Client: How does a binder grip a site where exposed tryptophans lie between basic side chains on one side and acidic ones on the other? My target is a WYL domain-containing protein from unclassified Acidobacteriota, and I have a 78-residue, three-helix minibinder.

Target: MPYEVTFTKRVEIMDRGHYINECCVGGDAVVEHLLPAVERRYVAVRANQEDWGWFIWCRQQGVKLAIDIHADDPEQGRFRIHLTSRLRRWGLIDSTRDTPELDELRDLVVAELTPWVDGPCHFARVDKSDQ

Starting binder: DIEKRLERFEKKMKRFKERLETSAEYDDKLDEQALALRRSMSHLKKQDISEEERKILEELMEEMKELFEEFEELEKRQ

Predicted structure:
Amino acid sequence: MPYEVTFTKRVEIMDRGHYINECCVGGDAVVEHLLPAVERRYVAVRANQEDWGWFIWCRQQGVKLAIDIHADDPEQGRFRIHLTSRLRRWGLIDSTRDTPELDELRDLVVAELTPWVDGPCHFARVDKSDQ
Amino acid sequence: DIEKRLERFEKKMKRFKERLETSAEYDDKLDEQALALRRSMSHLKKQDISEEERKILEELMEEMKELFEEFEELEKRQ
Repeated sequence: MPYEVTFTKRVEIMDRGHYINECCVGGDAVVEHLLPAVERRYVAVRANQEDWGWFIWCRQQGVKLAIDIHADDPEQGRFRIHLTSRLRRWGLIDSTRDTPELDELRDLVVAELTPWVDGPCHFARVDKSDQ
Repeated sequence: DIEKRLERFEKKMKRFKERLETSAEYDDKLDEQALALRRSMSHLKKQDISEEERKILEELMEEMKELFEEFEELEKRQ
């Protein structure tokens, strides 16, 4: 995964029956915050919960983009986001690639998070061996 | 609870297999299911699991690889 964003934001937590697992708790608030900006910029936008967290997946031209959201510590509001891109012609399970579209998604996500979170956003490229 | 996560993964893989068998063409929904399944496997591999659970996971990984080979063949026809 080429980008990882970690941050702290204490959010409203719904009834625990709403969440599949602990790593999903509070991720719906992160989706709710990011989704309007993603919908304004990208097409084929979809968001949902999985057993590993929440996601916002979208497209820009021939590039498929993913925002994967994990709760590292929902009680303390610690979240981890992975940003990835892939090209349709390169298969569906391939690791991320460096694309201008992914860099634009990174900038959008950082811009939306920075004024909202409870402290600094920590931003890093991830080693592809972690995929 | 790892047992529940493995059960959910088996269900996801079954749904993906059924959609793959009934699809005449590659589409965005099939692609979405494949990515979700891949992500689920990645997260299961990170869990602290017993030797018995690891063997189950390895069997599921092999089944997933076979399904993804079929999926890639469908994608090539596009």

Consultant: It has to cover the rings while pairing the surrounding charges. Here the binder's helix 2 lays L35 on target W57 and R39 on target W52, while its D28, D31 and E32 meet the basic patch. None of these binders has been made or assayed, so structures and outcomes alike are predictions. Each design is compared with its parent, the best binder so far.

Client: Can you tell me whether making R5→T, E32→D and H43→F in the binder damages the interface?

Consultant: No, predicted binding improves greatly, and this becomes the parent. The shorter D32 keeps target R46 and W57 and adds a salt bridge to K64. F43 lies against target C23, D51 and W52, where histidine met W52 and H70. On helix 1, T5 rests on target D51, which arginine only grazed. The pose also shifts, so no single change can take the credit.

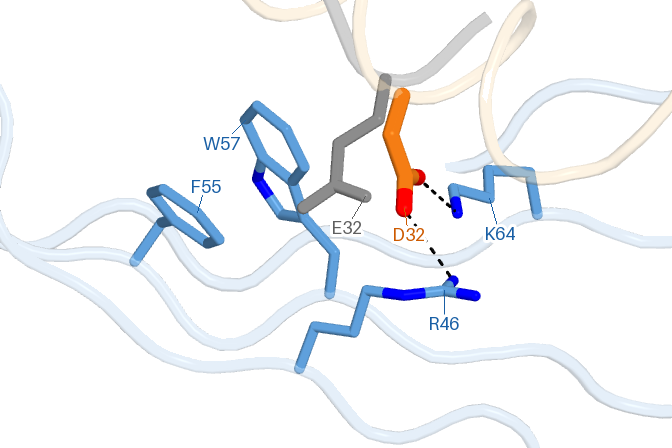
E32→D, with the old side chain gray, the new one orange, and target R46, W57 and K64 blue. These views use one predicted model apiece and draw its polar contacts as dashes; the description keeps to bonds found in a majority of the models.

Client: Is binding preserved with D28→E and E72→R?

Consultant: Yes, essentially preserved in the prediction, and the parent stays. Either acid at 28 pairs with target R59, suggesting that charge matters more than length there. On helix 3, E72 only brushes target W90 and G91, and arginine finds no lasting partner.

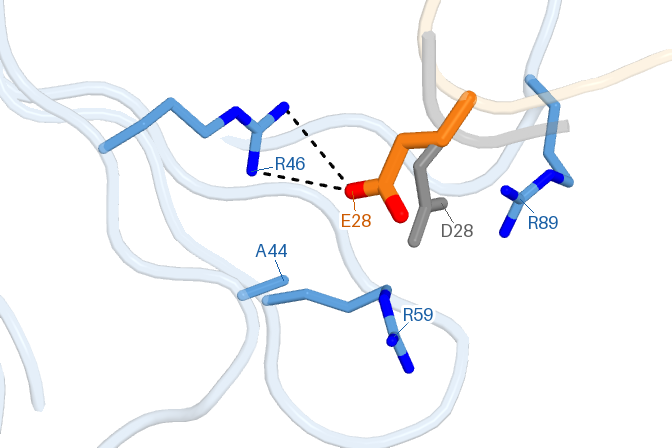
D28→E beside target A44, R46, R59 and R89.

Client: Is L35→E with A36→L an improvement or a regression?

Consultant: Neither; it is predicted to perform on par, so neither change is kept. E35 still lies on target W57 and gains a salt bridge to R86. L36 extends alanine's contact with target W57 to E50 and F55. The pose shifts, and the contacts don't explain why these additions bring no benefit.

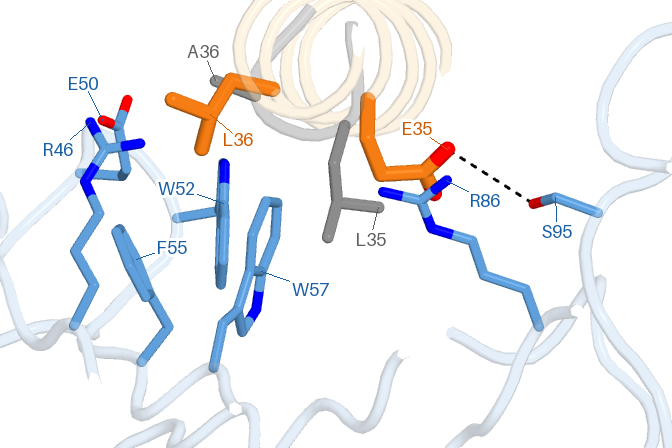
L35→E and A36→L among target E50, F55, W57 and R86.

Client: So if I introduce A34→P, does binding go down?

Consultant: Yes, predicted binding drops sharply. Proline touches target L92, whereas alanine has no stable contact in the parent. But position 34 lies within helix 2, and proline lacks the backbone NH needed for helical hydrogen bonding, so it probably destabilizes the main binding helix.

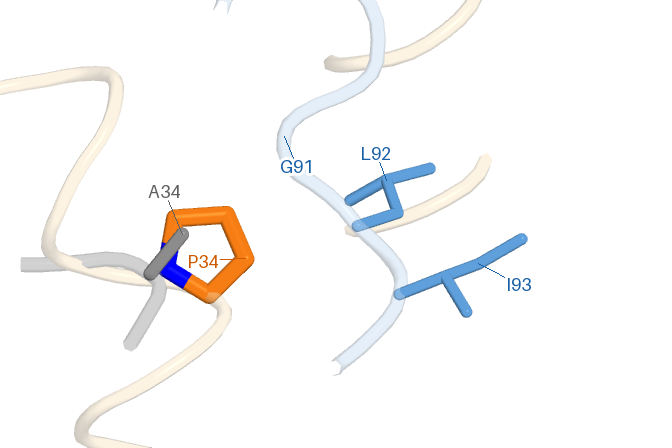
A34→P near target G91, L92 and I93.

Client: Gain, loss or no change from Y26→V?

Consultant: A predicted gain, and V26 is carried forward. In the loop before helix 2, tyrosine leans on target R88. Valine instead sits against target R89 and hydrogen-bonds to it through the backbone. The smaller, branched residue may let the two loops fit together better.

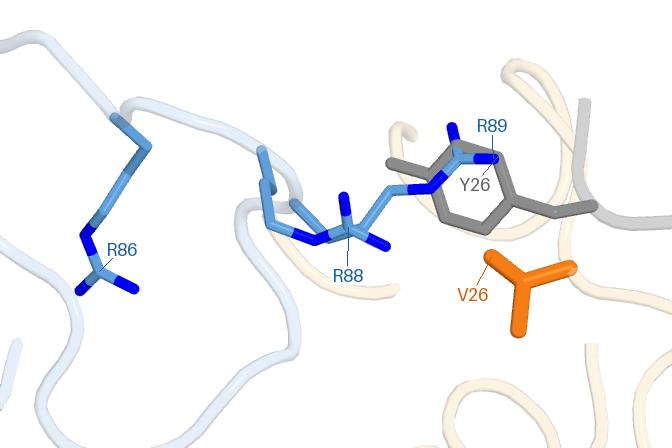
Y26→V beside target R86, R88 and R89.

Client: Do S40→Q and M41→V damage the interface?

Consultant: No, they are predicted to benefit binding, and both join the parent. On helix 2, serine hardly reaches target W52, while the longer glutamine hydrogen-bonds to target D51. Position 41 makes no persistent contact either way. Q40 is the more obvious explanation, though the changes aren't separated.

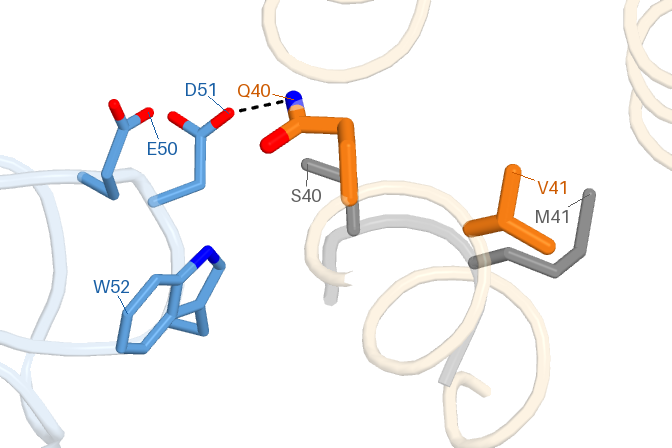
S40→Q and M41→V with target E50, D51 and W52.

Client: Is binding preserved with R8→K, D28→E and Q40→F?

Consultant: No, predicted binding is greatly reduced, with no reliable placement of the binder. In the parent, R8 forms a salt bridge and Q40 a hydrogen bond with target D51. Phenylalanine cannot make that hydrogen bond, and lysine lacks arginine's broad guanidinium group. Since E28 is tolerated in an earlier design, I suspect those two changes more.

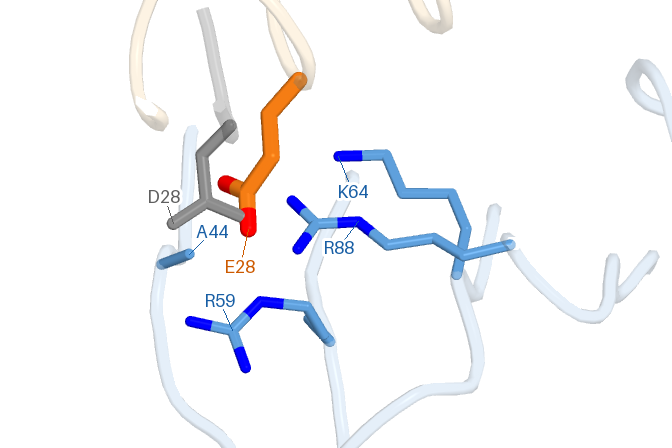
D28→E laid onto the parent's pose, near target A44, R59, K64 and R88.

Client: Is R39→F an improvement or a regression over the parent?

Consultant: A large predicted regression. Arginine lies against target W52, forms a salt bridge with D68 and hydrogen-bonds to T84. Phenylalanine touches target W52, W57 and D68 but offers neither polar bond. It probably covers the carboxylate without compensating its charge, a cost that added aromatic contact cannot repay.

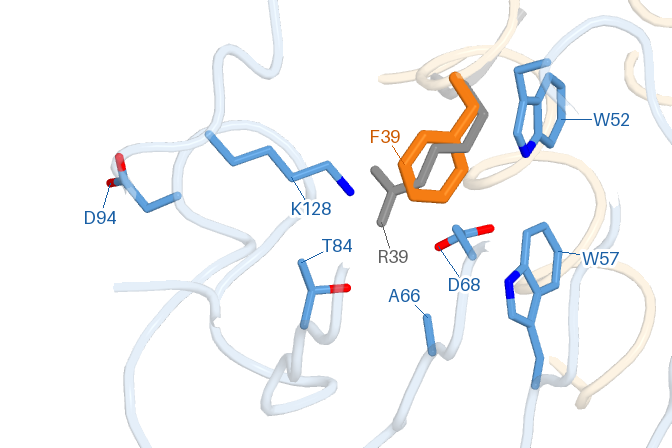
R39→F among target W52, W57, D68 and T84.

Client: If I introduce D28→K, L35→F and E75→L, does binding go down?

Consultant: Yes, it falls steeply in the prediction, and no dependable pose emerges. The parent's D28 pairs with target R59 and R88, and its E75, on helix 3, with target R86. Lysine would face like charges, leucine would forfeit a salt bridge, and phenylalanine might crowd target W57. Any of these could contribute.

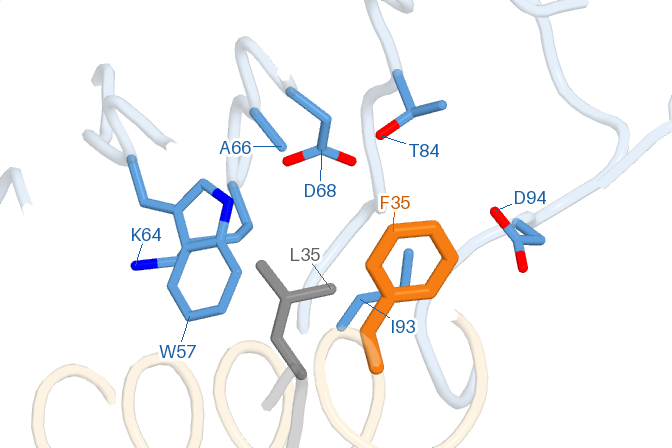
L35→F laid onto the parent's pose, near target W57, K64 and A66.

Client: Gain, loss or no change from L35→E with R39→D?

Consultant: A large predicted loss, leaving the complex unresolved. Aspartate at 39 would confront target D68 with a like charge where arginine complements it. Glutamate at 35, over target W57, is tolerated earlier alongside L36, so the charge reversal seems the likelier cause.

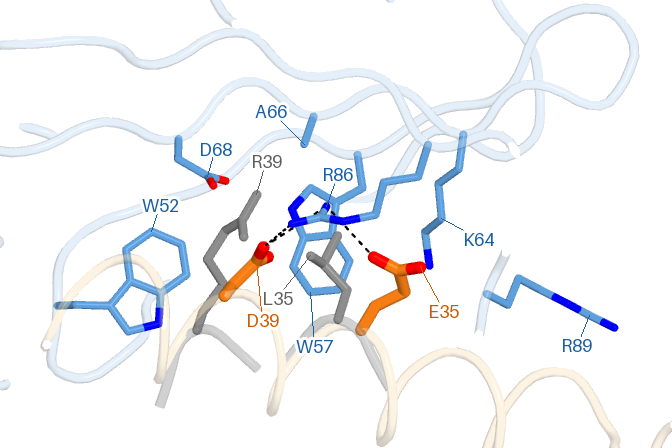
L35→E and R39→D with target W52, W57, D68 and R86.

Client: Would D32→E with L35→R damage the interface?

Consultant: Yes, binding is expected to suffer badly, with no trustworthy pose to inspect. Both parent residues touch target W57, and D32 also pairs with target R46 and K64. E32 restores the starting residue, perhaps with a poorer fit, while R35 would bring positive charge close to the basic patch.

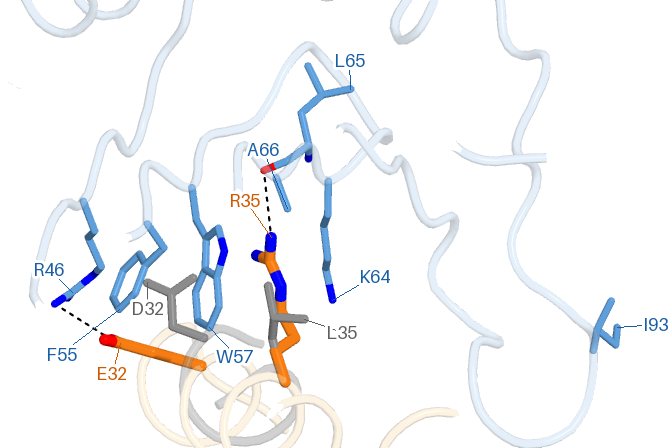
D32→E and L35→R near target R46, W57 and K64.

Client: Is binding preserved with R8→G and K12→Y?

Consultant: No, computed binding is much reduced, and the binder's position is uncertain. The changes remove helix 1's salt bridges, from R8 to target D51 and from K12 to target E50. Glycine may also loosen the helix, so lost charge and lost structure are both plausible causes.

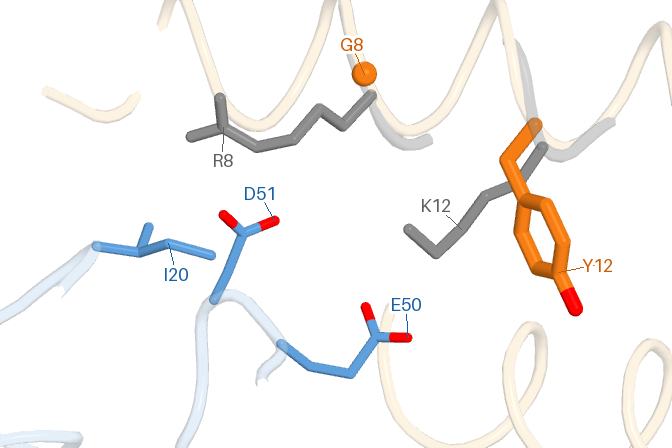
R8→G and K12→Y laid onto the parent's pose, beside target I20, E50 and D51.

Client: Are R8→K, D32→K and E72→V together an improvement or a regression?

Consultant: A severe predicted regression, without a convincing bound arrangement. K32 would put a positive charge where aspartate pairs with target R46 and K64, my main suspect. E72 only skims target G91 and L92, but K8 could also weaken the hold on target D51.

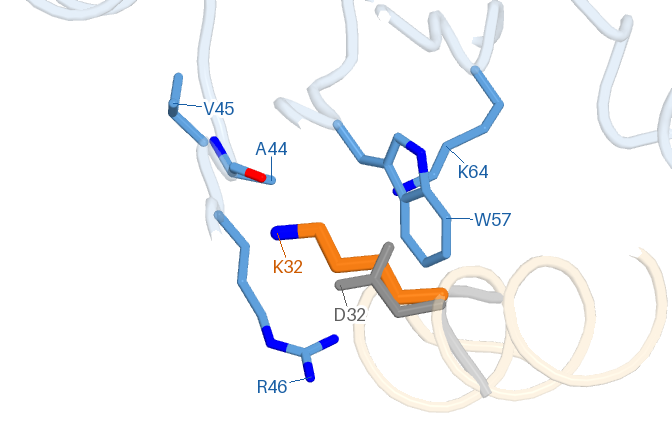
D32→K laid onto the parent's pose, among target R46, W57 and K64.

Client: So with D31→N, L35→M and F43→Y, does binding go down?

Consultant: Yes, modelled binding drops a long way. D31's salt bridges to target R86 and R88 give way to a hydrogen bond with R86 and contact with K64. M35 stays on target W57, and Y43 keeps target C23 and W52 but loses D51. Neutralizing the acid is a plausible cause, though it isn't isolated.

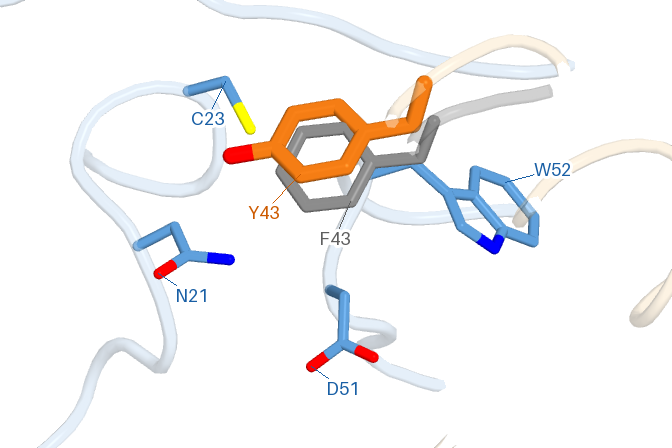
F43→Y beside target N21, C23, D51 and W52.

Client: Gain, loss or no change from T5→N and E75→D?

Consultant: A large predicted loss. Position 5 leaves target D51 to hydrogen-bond with target N21. The shorter D75 loses the salt bridge to target R86, perhaps for lack of reach. The pose shifts, and binder R8 and D31 each lose a salt bridge too, so the effects of these modest changes appear to spread.

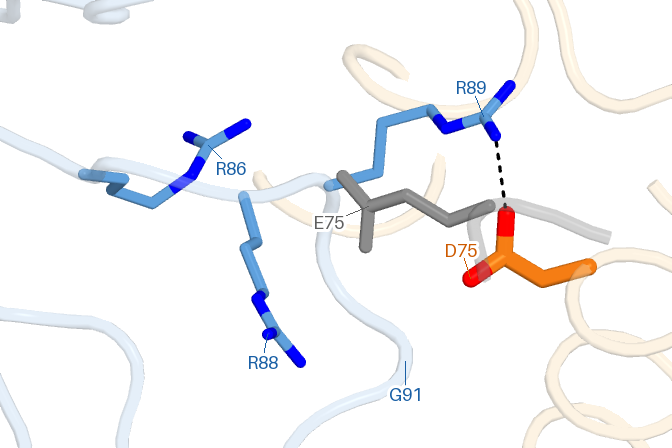
E75→D near target R86, R88, R89 and G91.

Client: Can you tell me whether D1→S with F43→Y damages the interface?

Consultant: No, binding is predicted to hold, and the parent stays. The terminal D1 only grazes target N21, and serine has no regular partner. Y43 keeps target D51 and W52 while losing C23. That tolerance suggests the earlier loss involving Y43 owes more to N31 or M35.

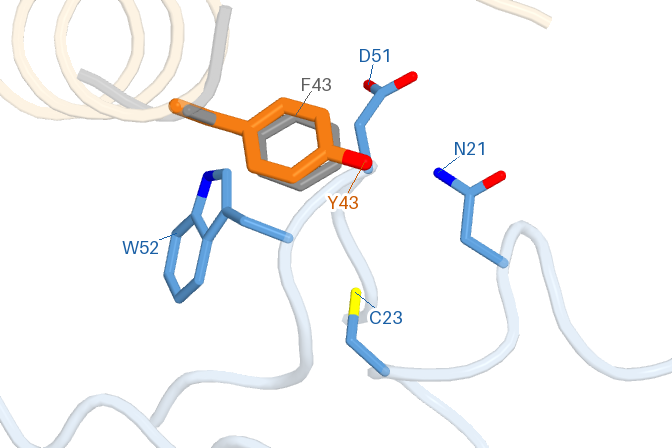
F43→Y with target N21, C23, D51 and W52.

Client: Which design is best overall?

Consultant: The one carrying R5→T, Y26→V, E32→D, S40→Q, M41→V and H43→F. It is predicted to bind far better than the start, with a confidently modelled interface.

Final binder: DIEKTLERFEKKMKRFKERLETSAEVDDKLDDQALALRRQVSFLKKQDISEEERKILEELMEEMKELFEEFEELEKRQ

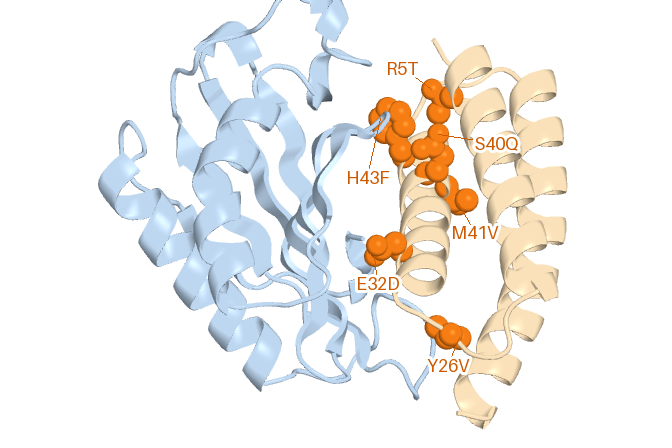
The whole final complex, with the target pale blue, the binder pale orange and side chains that differ from the start as orange spheres.

Client: What does this target want from a binder?

Consultant: The predictions favor an intact helix 2 covering the tryptophans, with matching charges on both sides. Binder acids D28, D31, D32 and E75 face the target's R46, R59, K64, R86 and R88. Binder R8, K12 and Q40 supply positive charge or hydrogen bonds to target E50 and D51. Arginine at 39 has the most direct support, combining contact with target W52 and polar bonds to D68 and T84.

They also favor phenylalanine or tyrosine at 43 against target W52, and valine over tyrosine at loop position 26. Binder L35 and A36 cover target W57, though a glutamate and leucine pair does about as well, and binder F68 and F71 cover target L92.

They disfavor proline at 34 and phenylalanine at 39. Judging from combined changes, they also argue against removing or reversing the paired charges, and against assuming that a shorter acid will keep its salt bridge.